# Changing a nanobody against a head-tail adaptor protein

The target, a head-tail adaptor protein: MRVLEFSVMGQQIEKRGDFSGLVAGSEQYMTAKFYFDREWAGKVKVAEFRRIDSKIAECFSEKITGNCCIVRTEVLHGKKWYVNVVGLGKDGMKLSTNRVEVKQEE

The starting nanobody: EVQLVESGGGLVQPGGSLTLSCAASGSGYIFNIMAWYRQAPGKKRELVAGILLNGDTSYMDSVKGRFTISRDNAKNSVYLQMNSLRAEDTAVYYCTADGPSLDSDYSTQYWGQGTLVTVSS

A model of the two together, with the target as the first chain:
Amino acid sequence: MRVLEFSVMGQQIEKRGDFSGLVAGSEQYMTAKFYFDREWAGKVKVAEFRRIDSKIAECFSEKITGNCCIVRTEVLHGKKWYVNVVGLGKDGMKLSTNRVEVKQEE
Amino acid sequence: EVQLVESGGGLVQPGGSLTLSCAASGSGYIFNIMAWYRQAPGKKRELVAGILLNGDTSYMDSVKGRFTISRDNAKNSVYLQMNSLRAEDTAVYYCTADGPSLDSDYSTQYWGQGTLVTVSS
Repeated sequence: MRVLEFSVMGQQIEKRGDFSGLVAGSEQYMTAKFYFDREWAGKVKVAEFRRIDSKIAECFSEKITGNCCIVRTEVLHGKKWYVNVVGLGKDGMKLSTNRVEVKQEE
Repeated sequence: EVQLVESGGGLVQPGGSLTLSCAASGSGYIFNIMAWYRQAPGKKRELVAGILLNGDTSYMDSVKGRFTISRDNAKNSVYLQMNSLRAEDTAVYYCTADGPSLDSDYSTQYWGQGTLVTVSS
């Protein structure tokens, strides 16, 4: 199982560490691990995976538990996929990030 | 235009049950995240329960085991089954949904107008 790491600071998500050697269509099971800043503390956190860099594109979501979730396999067959994170605050305050692109080799 | 319409609120005795419903209209997509918030008089608004498109749920501690959130994706609707109601559950309950923003890459949270639940002897 491969672990892909992301730093999440305010409304910005960035790749963290090694993303080399990802192969499109390999059917690998992968885990996303997120390093959140304090602004995200106490929120219900959701990862949103997309095949296309579009806010209206079909979204495959996962609840983030223990700062981790699976990468939805529905996005793994393409050359690129995108992830962003959404946090629902207990008081109604919502936080969300940009989409970050993950490239995969043909 | 996206609209969220809540229903099912009312007056109920302690220990009773209610089912809240919320239907989304005016969108061309199924929302990834739907949730219920509540606000009692003089209190801060709080997240009661949330549900993802994949069915994963989250609940505030005080309602676990008593409330159940569910959704019907074909109707773009979310429900809150409330059992064993207590006076502390008295509040206006708001349905929310997260969807795309026209003016940014960030998602927007849509809110219903609220439905009042009163738990009183």

The site lies mostly on the target's strands, where hydrophobic Val46, Val86 and Leu88 sit among charged residues such as Glu48, Glu62, Lys63 and Lys94. The nanobody meets it with its loops, CDR1, CDR2 and CDR3, and part of its framework. Numbering is sequential along each chain and follows no antibody scheme.

All structures and changes in binding here are predicted, not measured. Each variant is built on and compared with the baseline, the best design so far, which is initially the starting nanobody. Changed residues always belong to the binder, and the partners they touch to the target.

## 1. P100K and S107E

In CDR3, Pro100 rests against target Lys55 and Ile56, and Ser107 hydrogen-bonds to Lys94. What happens when both binder positions become charged?

Predicted affinity is far lower, and the baseline stays. No reliable pose emerges, but losing proline's rigidity or serine's hydroxyl may unsettle the loop.

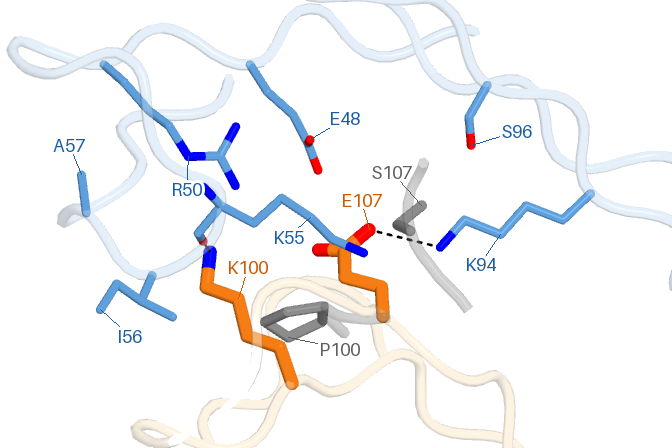
P100K and S107E near target Lys55, Ile56 and Lys94, with old side chains gray, new ones orange and target residues blue. These views use one predicted model apiece and draw its polar contacts as dashes; the description keeps to bonds found in a majority of the models.

## 2. I33H, A35Y and Y106Q

In CDR1, Ile33 nestles against target Val46, Val86 and Leu88, while Ala35 grazes Leu88. CDR3's Tyr106 lies against Gln11 and Thr97. How do more polar replacements fare?

The calculation strongly disfavors them. Their placement is uncertain, though histidine may suit the hydrophobic patch poorly, and tyrosine at 35 could crowd it.

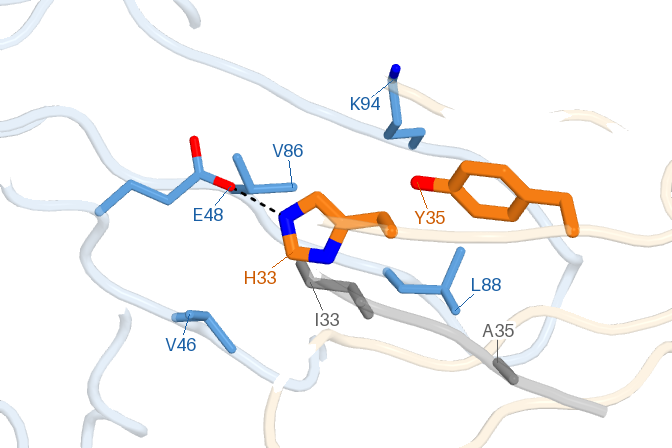
I33H and A35Y beside target Val46, Val86 and Leu88.

## 3. S58E, Y106G and Q109L

Ser58 in CDR2 touches target Val44. In CDR3, Tyr106 meets Gln11 and Thr97, and Gln109 meets Lys94. What does replacing all three do?

It is expected to hurt, so the baseline stands. Without a dependable pose, the loss of tyrosine's broad packing surface is only a plausible cause.

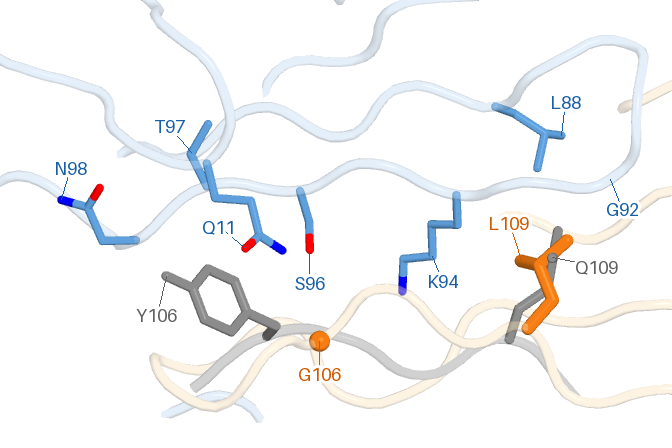
Y106G and Q109L with target Gln11, Lys94 and Thr97.

## 4. P100S, S104Q and Q109D

Pro100 contacts target Lys55 and Ile56, Ser104 has a backbone hydrogen bond with Lys55, and Gln109 leans on Lys94. How does CDR3 respond to this polar set?

The modelled interface deteriorates sharply, and the new contacts cannot be assigned. One possibility is that a loop freed from proline becomes harder to order.

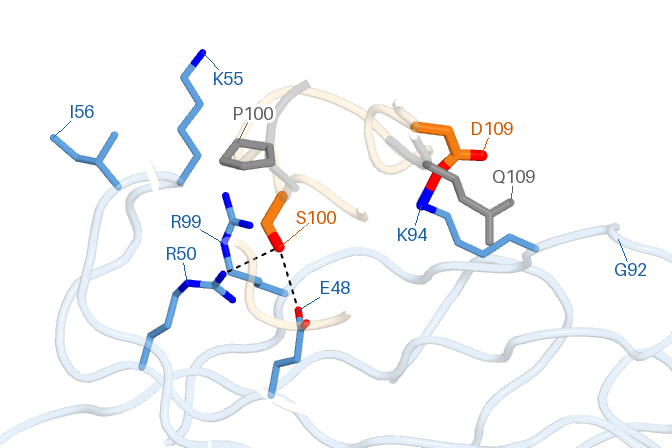
P100S and Q109D near target Lys55, Ile56 and Lys94.

## 5. N32M and I33L

Asn32 in CDR1 hydrogen-bonds to target Glu48 and touches Cys59, while Ile33 covers the hydrophobic patch. What follows from methionine and leucine here?

Predicted affinity falls steeply, with no trustworthy pose. Methionine cannot donate asparagine's hydrogen bond, and leucine branches differently from isoleucine, so either could contribute.

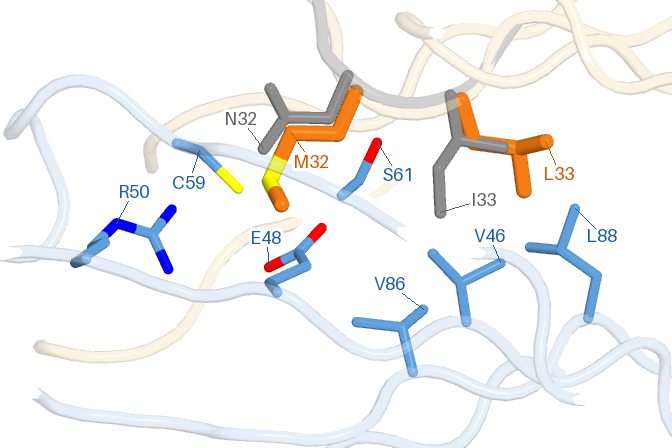
N32M and I33L laid onto the earlier pose, near target Val46, Glu48 and Cys59.

## 6. N32S, S58E and P100F

Asn32 bonds to target Glu48, Ser58 touches Val44, and Pro100 sits against Lys55 and Ile56. What comes of a change in each loop?

The calculation favors this variant, and it becomes the baseline. Ser32 keeps the Glu48 hydrogen bond. Glu58 still touches Val44 and adds a salt bridge to Lys63, while Phe100 lies against Glu48, Arg50 and Cys59.

Elsewhere, CDR3 gives up its backbone bonds with target Lys55, and binder Leu102 gains one with Arg50. Binder Ile30 and Tyr37 now reach Cys59 and Asp91 respectively, while Tyr106 leaves Gln11. Aromatic packing and charge pairing probably help, but no single change can be credited.

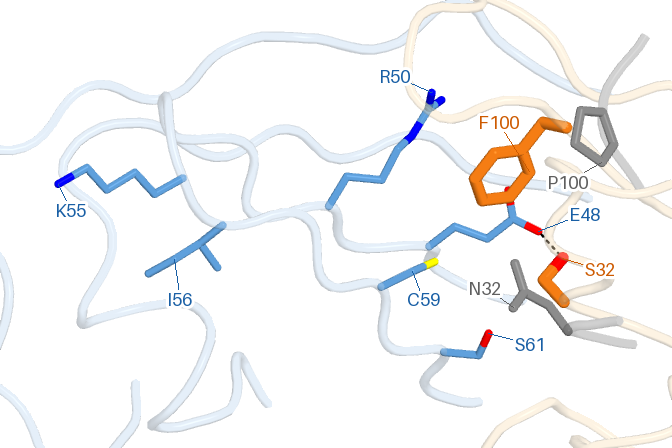
N32S and P100F with target Glu48, Arg50 and Cys59.

## 7. S32K and N54S

Ser32 hydrogen-bonds to target Glu48, and Asn54 in CDR2 to the backbone of Ser61. What if the first grows into lysine and the second shrinks to serine?

The pair is expected to hurt badly, and its pose is unresolved. Lysine may be too long despite its complementary charge, and serine may fall short of Ser61.

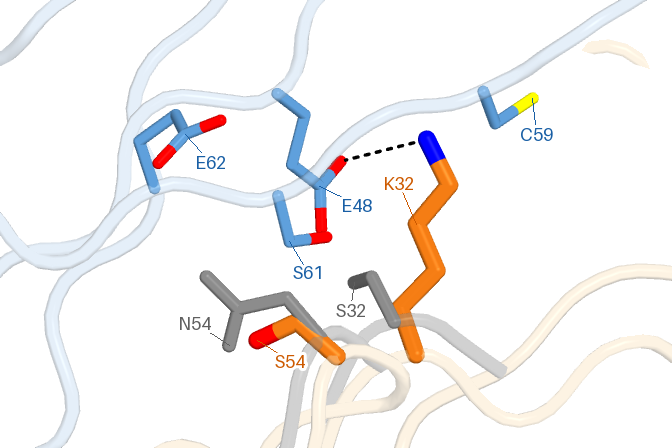
S32K and N54S near target Glu48 and Ser61.

## 8. N54D, F100V and S104T

Asn54 bonds to target Ser61, Phe100 covers Glu48, Arg50 and Cys59, and Ser104 now has a backbone bond with Arg50. How do these substitutes compare?

Predicted affinity is much lower. The binder cannot be placed reliably, but aspartate lacks asparagine's hydrogen-bond donor and valine offers less surface than phenylalanine, and both may matter.

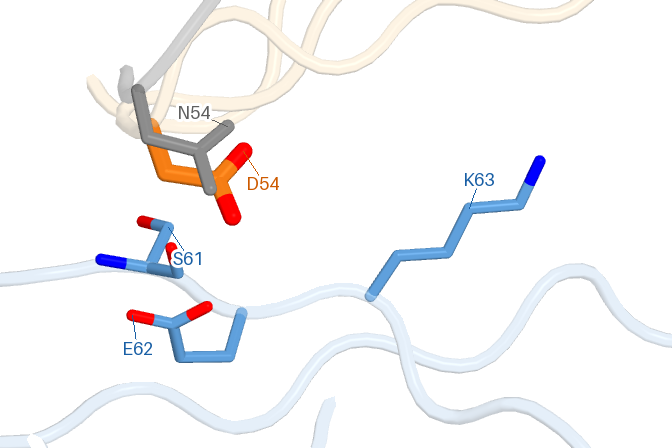
N54D laid onto the earlier pose, beside target Ser61, Glu62 and Lys63.

## 9. S32M, L53Y and S107Y

Ser32 and Ser107 hydrogen-bond to target Glu48 and Lys94 respectively, and Leu53 in CDR2 touches Cys59. What does enlarging all three do?

The variant is heavily disfavored by the calculation and has no clear pose. Bulk in place of the serines might disrupt close polar contacts.

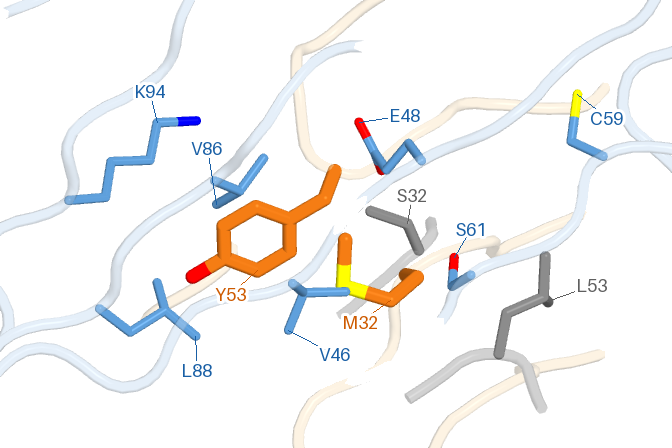
S32M and L53Y near target Glu48, Cys59 and Ser61.

## 10. L52K, D105Y and S107E

Leu52 in CDR2 presses against target Val46 and Lys63. In CDR3, Asp105 forms a salt bridge with Arg99, and Ser107 bonds to Lys94. What does redistributing charge do?

The modelled interface deteriorates greatly, leaving the contacts unknown. Placing lysine beside target Lys63 and removing the Arg99 salt bridge are both plausible costs.

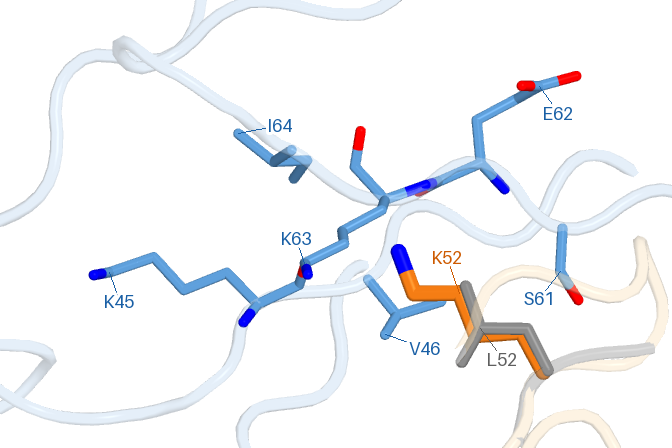
L52K laid onto the earlier pose, near target Val46, Glu62 and Lys63.

## 11. G99A and S104A

In CDR3, Gly99 has no lasting target contact, and Ser104 has its backbone bond with Arg50. How does alanine fare at both positions?

Predicted affinity is higher, and both changes enter the baseline. Ala99 still has no steady partner, and Ala104 keeps the Arg50 bond. Binder Thr57 gains a backbone bond with Lys63, while Asp98 touches Val86 but also approaches the like-charged Glu48. These contacts do not clearly explain the gain, which may reflect a less flexible loop.

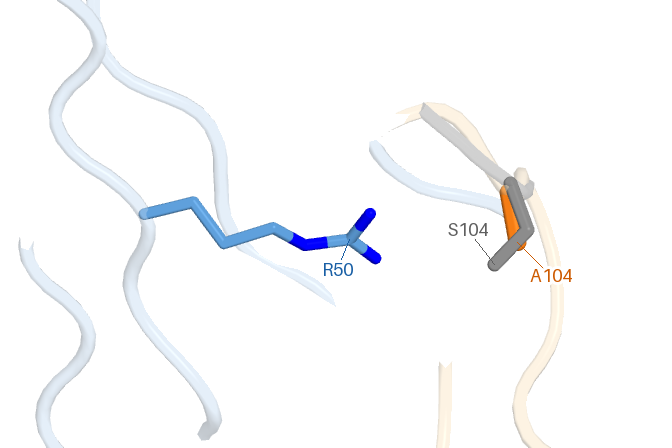
S104A beside target Arg50.

## 12. S32R, A104D and Q109H

Ser32 now hydrogen-bonds to target Glu48 and Ser61, Ala104 has a backbone bond with Arg50, and Gln109 touches Lys94. What do ionizable side chains bring?

They are expected to hurt severely, and no convincing pose appears. Arg32 and Asp104 would complement nearby target charges, so size or geometry may outweigh charge here.

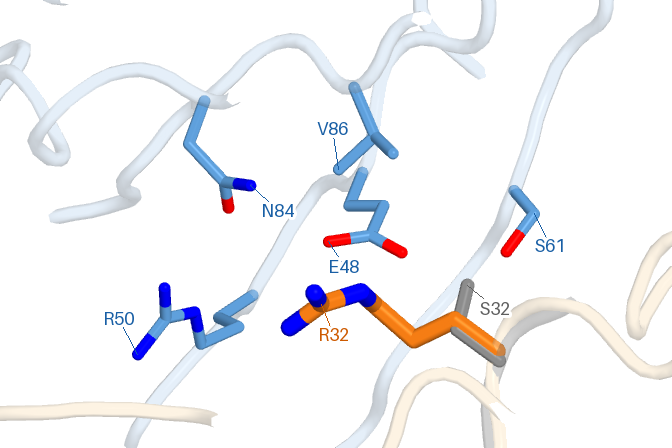
S32R laid onto the earlier pose, near target Glu48, Arg50 and Ser61.

## 13. D56S, S101R and Q109L

Asp56 in CDR2 sits near the like-charged target Glu62. In CDR3, Ser101 brushes Arg50 and Gln109 rests on Lys94. How does this combination compare?

The modelled interface improves, making this the baseline. Ser56 has no steady contact, Arg101 only brushes Arg50, and Leu109 reaches Leu88 as well as Lys94. Binder Leu102 gains packing against Arg50, although Asp98 leaves Val86 and Asp105 loses a backbone bond with Arg99. Relief of repulsion and added hydrophobic contact are likely reasons, but their shares cannot be separated.

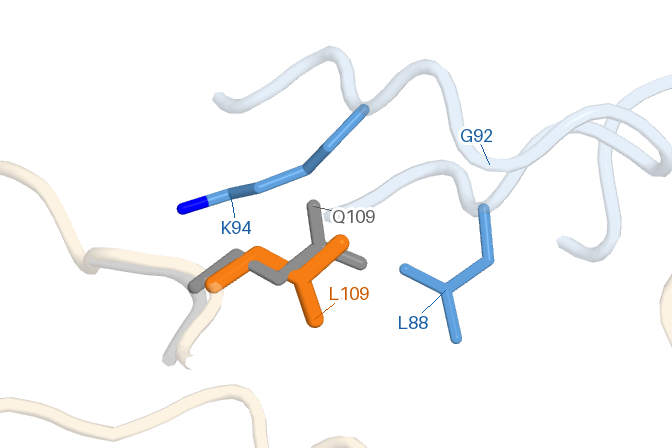
Q109L with target Leu88, Gly92 and Lys94.

## 14. L52Y, L53V and D103G

Leu52 contacts target Val46 and Ser61 through Lys63. Leu53 touches Cys59 and has a backbone bond with Ser61, while CDR3's Asp103 skims Arg50 and Arg99. What does reshaping these positions do?

Predicted affinity drops a long way, and the pose is uncertain. The replacements for the leucines may fit this strand poorly, and glycine could loosen CDR3.

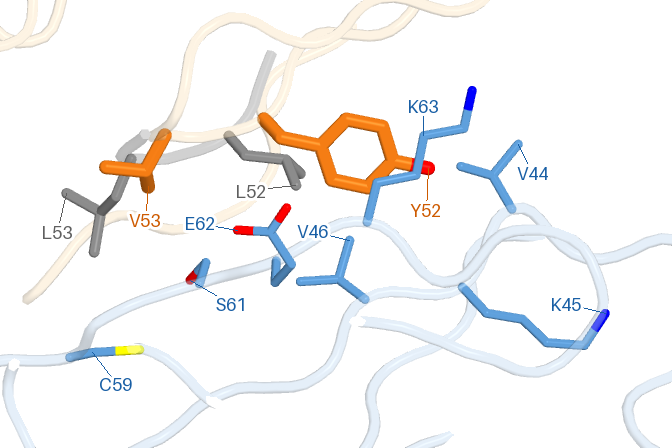
L52Y and L53V near target Val46, Cys59, Ser61 and Lys63.

## 15. F100P, Y106G and S107T

Phe100 covers target Glu48, Arg50 and Cys59. Tyr106 bonds to the Gln11 backbone and lies along Ser96 through Asn98, and Ser107 bonds to Lys94. What happens when all three change?

The calculation strongly disfavors the variant. The pose shifts, none of the new residues holds a steady contact, and binder Leu47 and Leu53 lose Lys90 and Cys59 respectively. This suggests that the replaced residues together help position the whole nanobody.

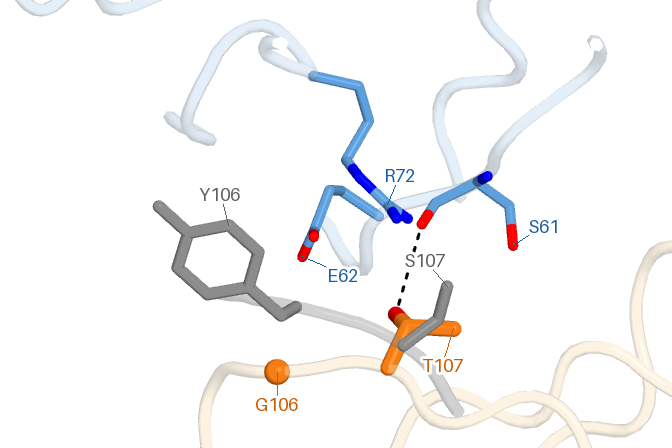
Y106G and S107T with the old binder laid onto the new pose, showing target Ser61, Glu62 and Arg72.

## 16. L102N and Y106L

Leu102 in CDR3 touches target Arg50 and Ala57 and has backbone bonds with Arg50 and Arg99. Tyr106 spans Gln11 and Ser96 through Asn98. How do asparagine and leucine compare?

Predicted affinity is lower, so the baseline holds. Asn102 touches Ile56 instead, Leu106 only grazes Thr97 and Asn98, and binder Phe100 loses Glu48. Both replacements appear to loosen the fit of CDR3.

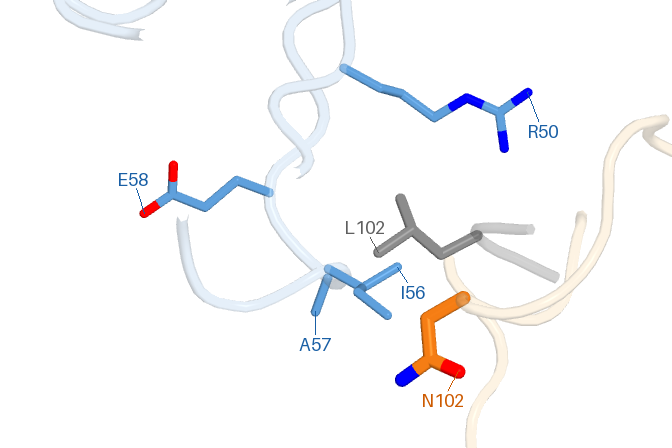
L102N near target Arg50, Ile56 and Ala57.

## 17. R101K, A104H and S107Y

Arg101 lightly touches target Arg50, Ala104 has a backbone bond with it, and Ser107 bonds to Lys94. What is the effect of lysine plus two rings?

The modelled interface deteriorates markedly. Lys101 and His104 keep the earlier contacts, but Tyr107 leaves Lys94, bonding to Arg50 and touching Asn84. Binder Ser32 gains a bond to Ser61, yet Ile33 loses Leu88, Leu47 its packing with Lys90, and Leu53 its Ser61 bond. Accommodating the rings may strain the wider interface.

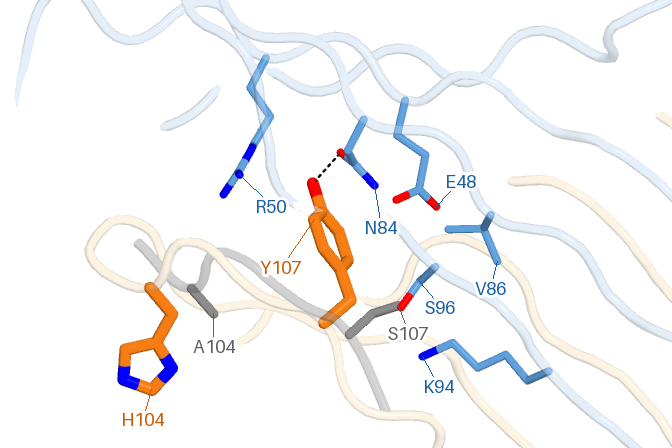
A104H and S107Y with target Arg50, Asn84 and Lys94.

## What this target wants from a binder

The best design is variant 13, with predicted affinity far higher than the starting nanobody's. It carries N32S, D56S, S58E, G99A, P100F, S101R, S104A and Q109L.

Its sequence: EVQLVESGGGLVQPGGSLTLSCAASGSGYIFSIMAWYRQAPGKKRELVAGILLNGSTEYMDSVKGRFTISRDNAKNSVYLQMNSLRAEDTAVYYCTADAFRLDADYSTLYWGQGTLVTVSS

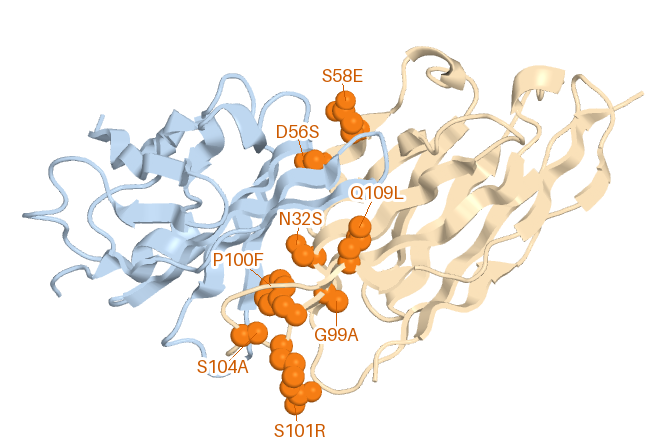
The final complex, with the target pale blue, the binder pale orange and side chains that differ from the start as orange spheres.

Every variant combines changes, so preferences at single positions are inferences. The predictions favor hydrophobic side chains at binder 33, 52 and 109 over the target's Val46, Val86 and Leu88 patch, with Leu53 against Cys59. In CDR3 they favor Phe100 and Leu102 around target Arg50, and Tyr106 along Ser96 through Asn98. Framework Tyr37, Arg45, Leu47 and Trp111 meet target Gly89 through Gly92.

Among polar contacts, they favor small hydrogen-bonding residues at binder 32 and 107, facing target Glu48 and Lys94, and asparagine at 54 for Ser61. Acids at binder 58 and 105 pair with Lys63 and Arg99, while a neutral residue at 56 avoids repelling Glu62. Alanines at binder 99 and 104 may support the loop's shape.

The predictions disfavor variants that put long or bulky side chains at binder 32, 104 or 107, make 33 or 52 more polar, or remove the aromatic ring at 100 or 106. An opposite charge is expected to help only where its side chain also fits.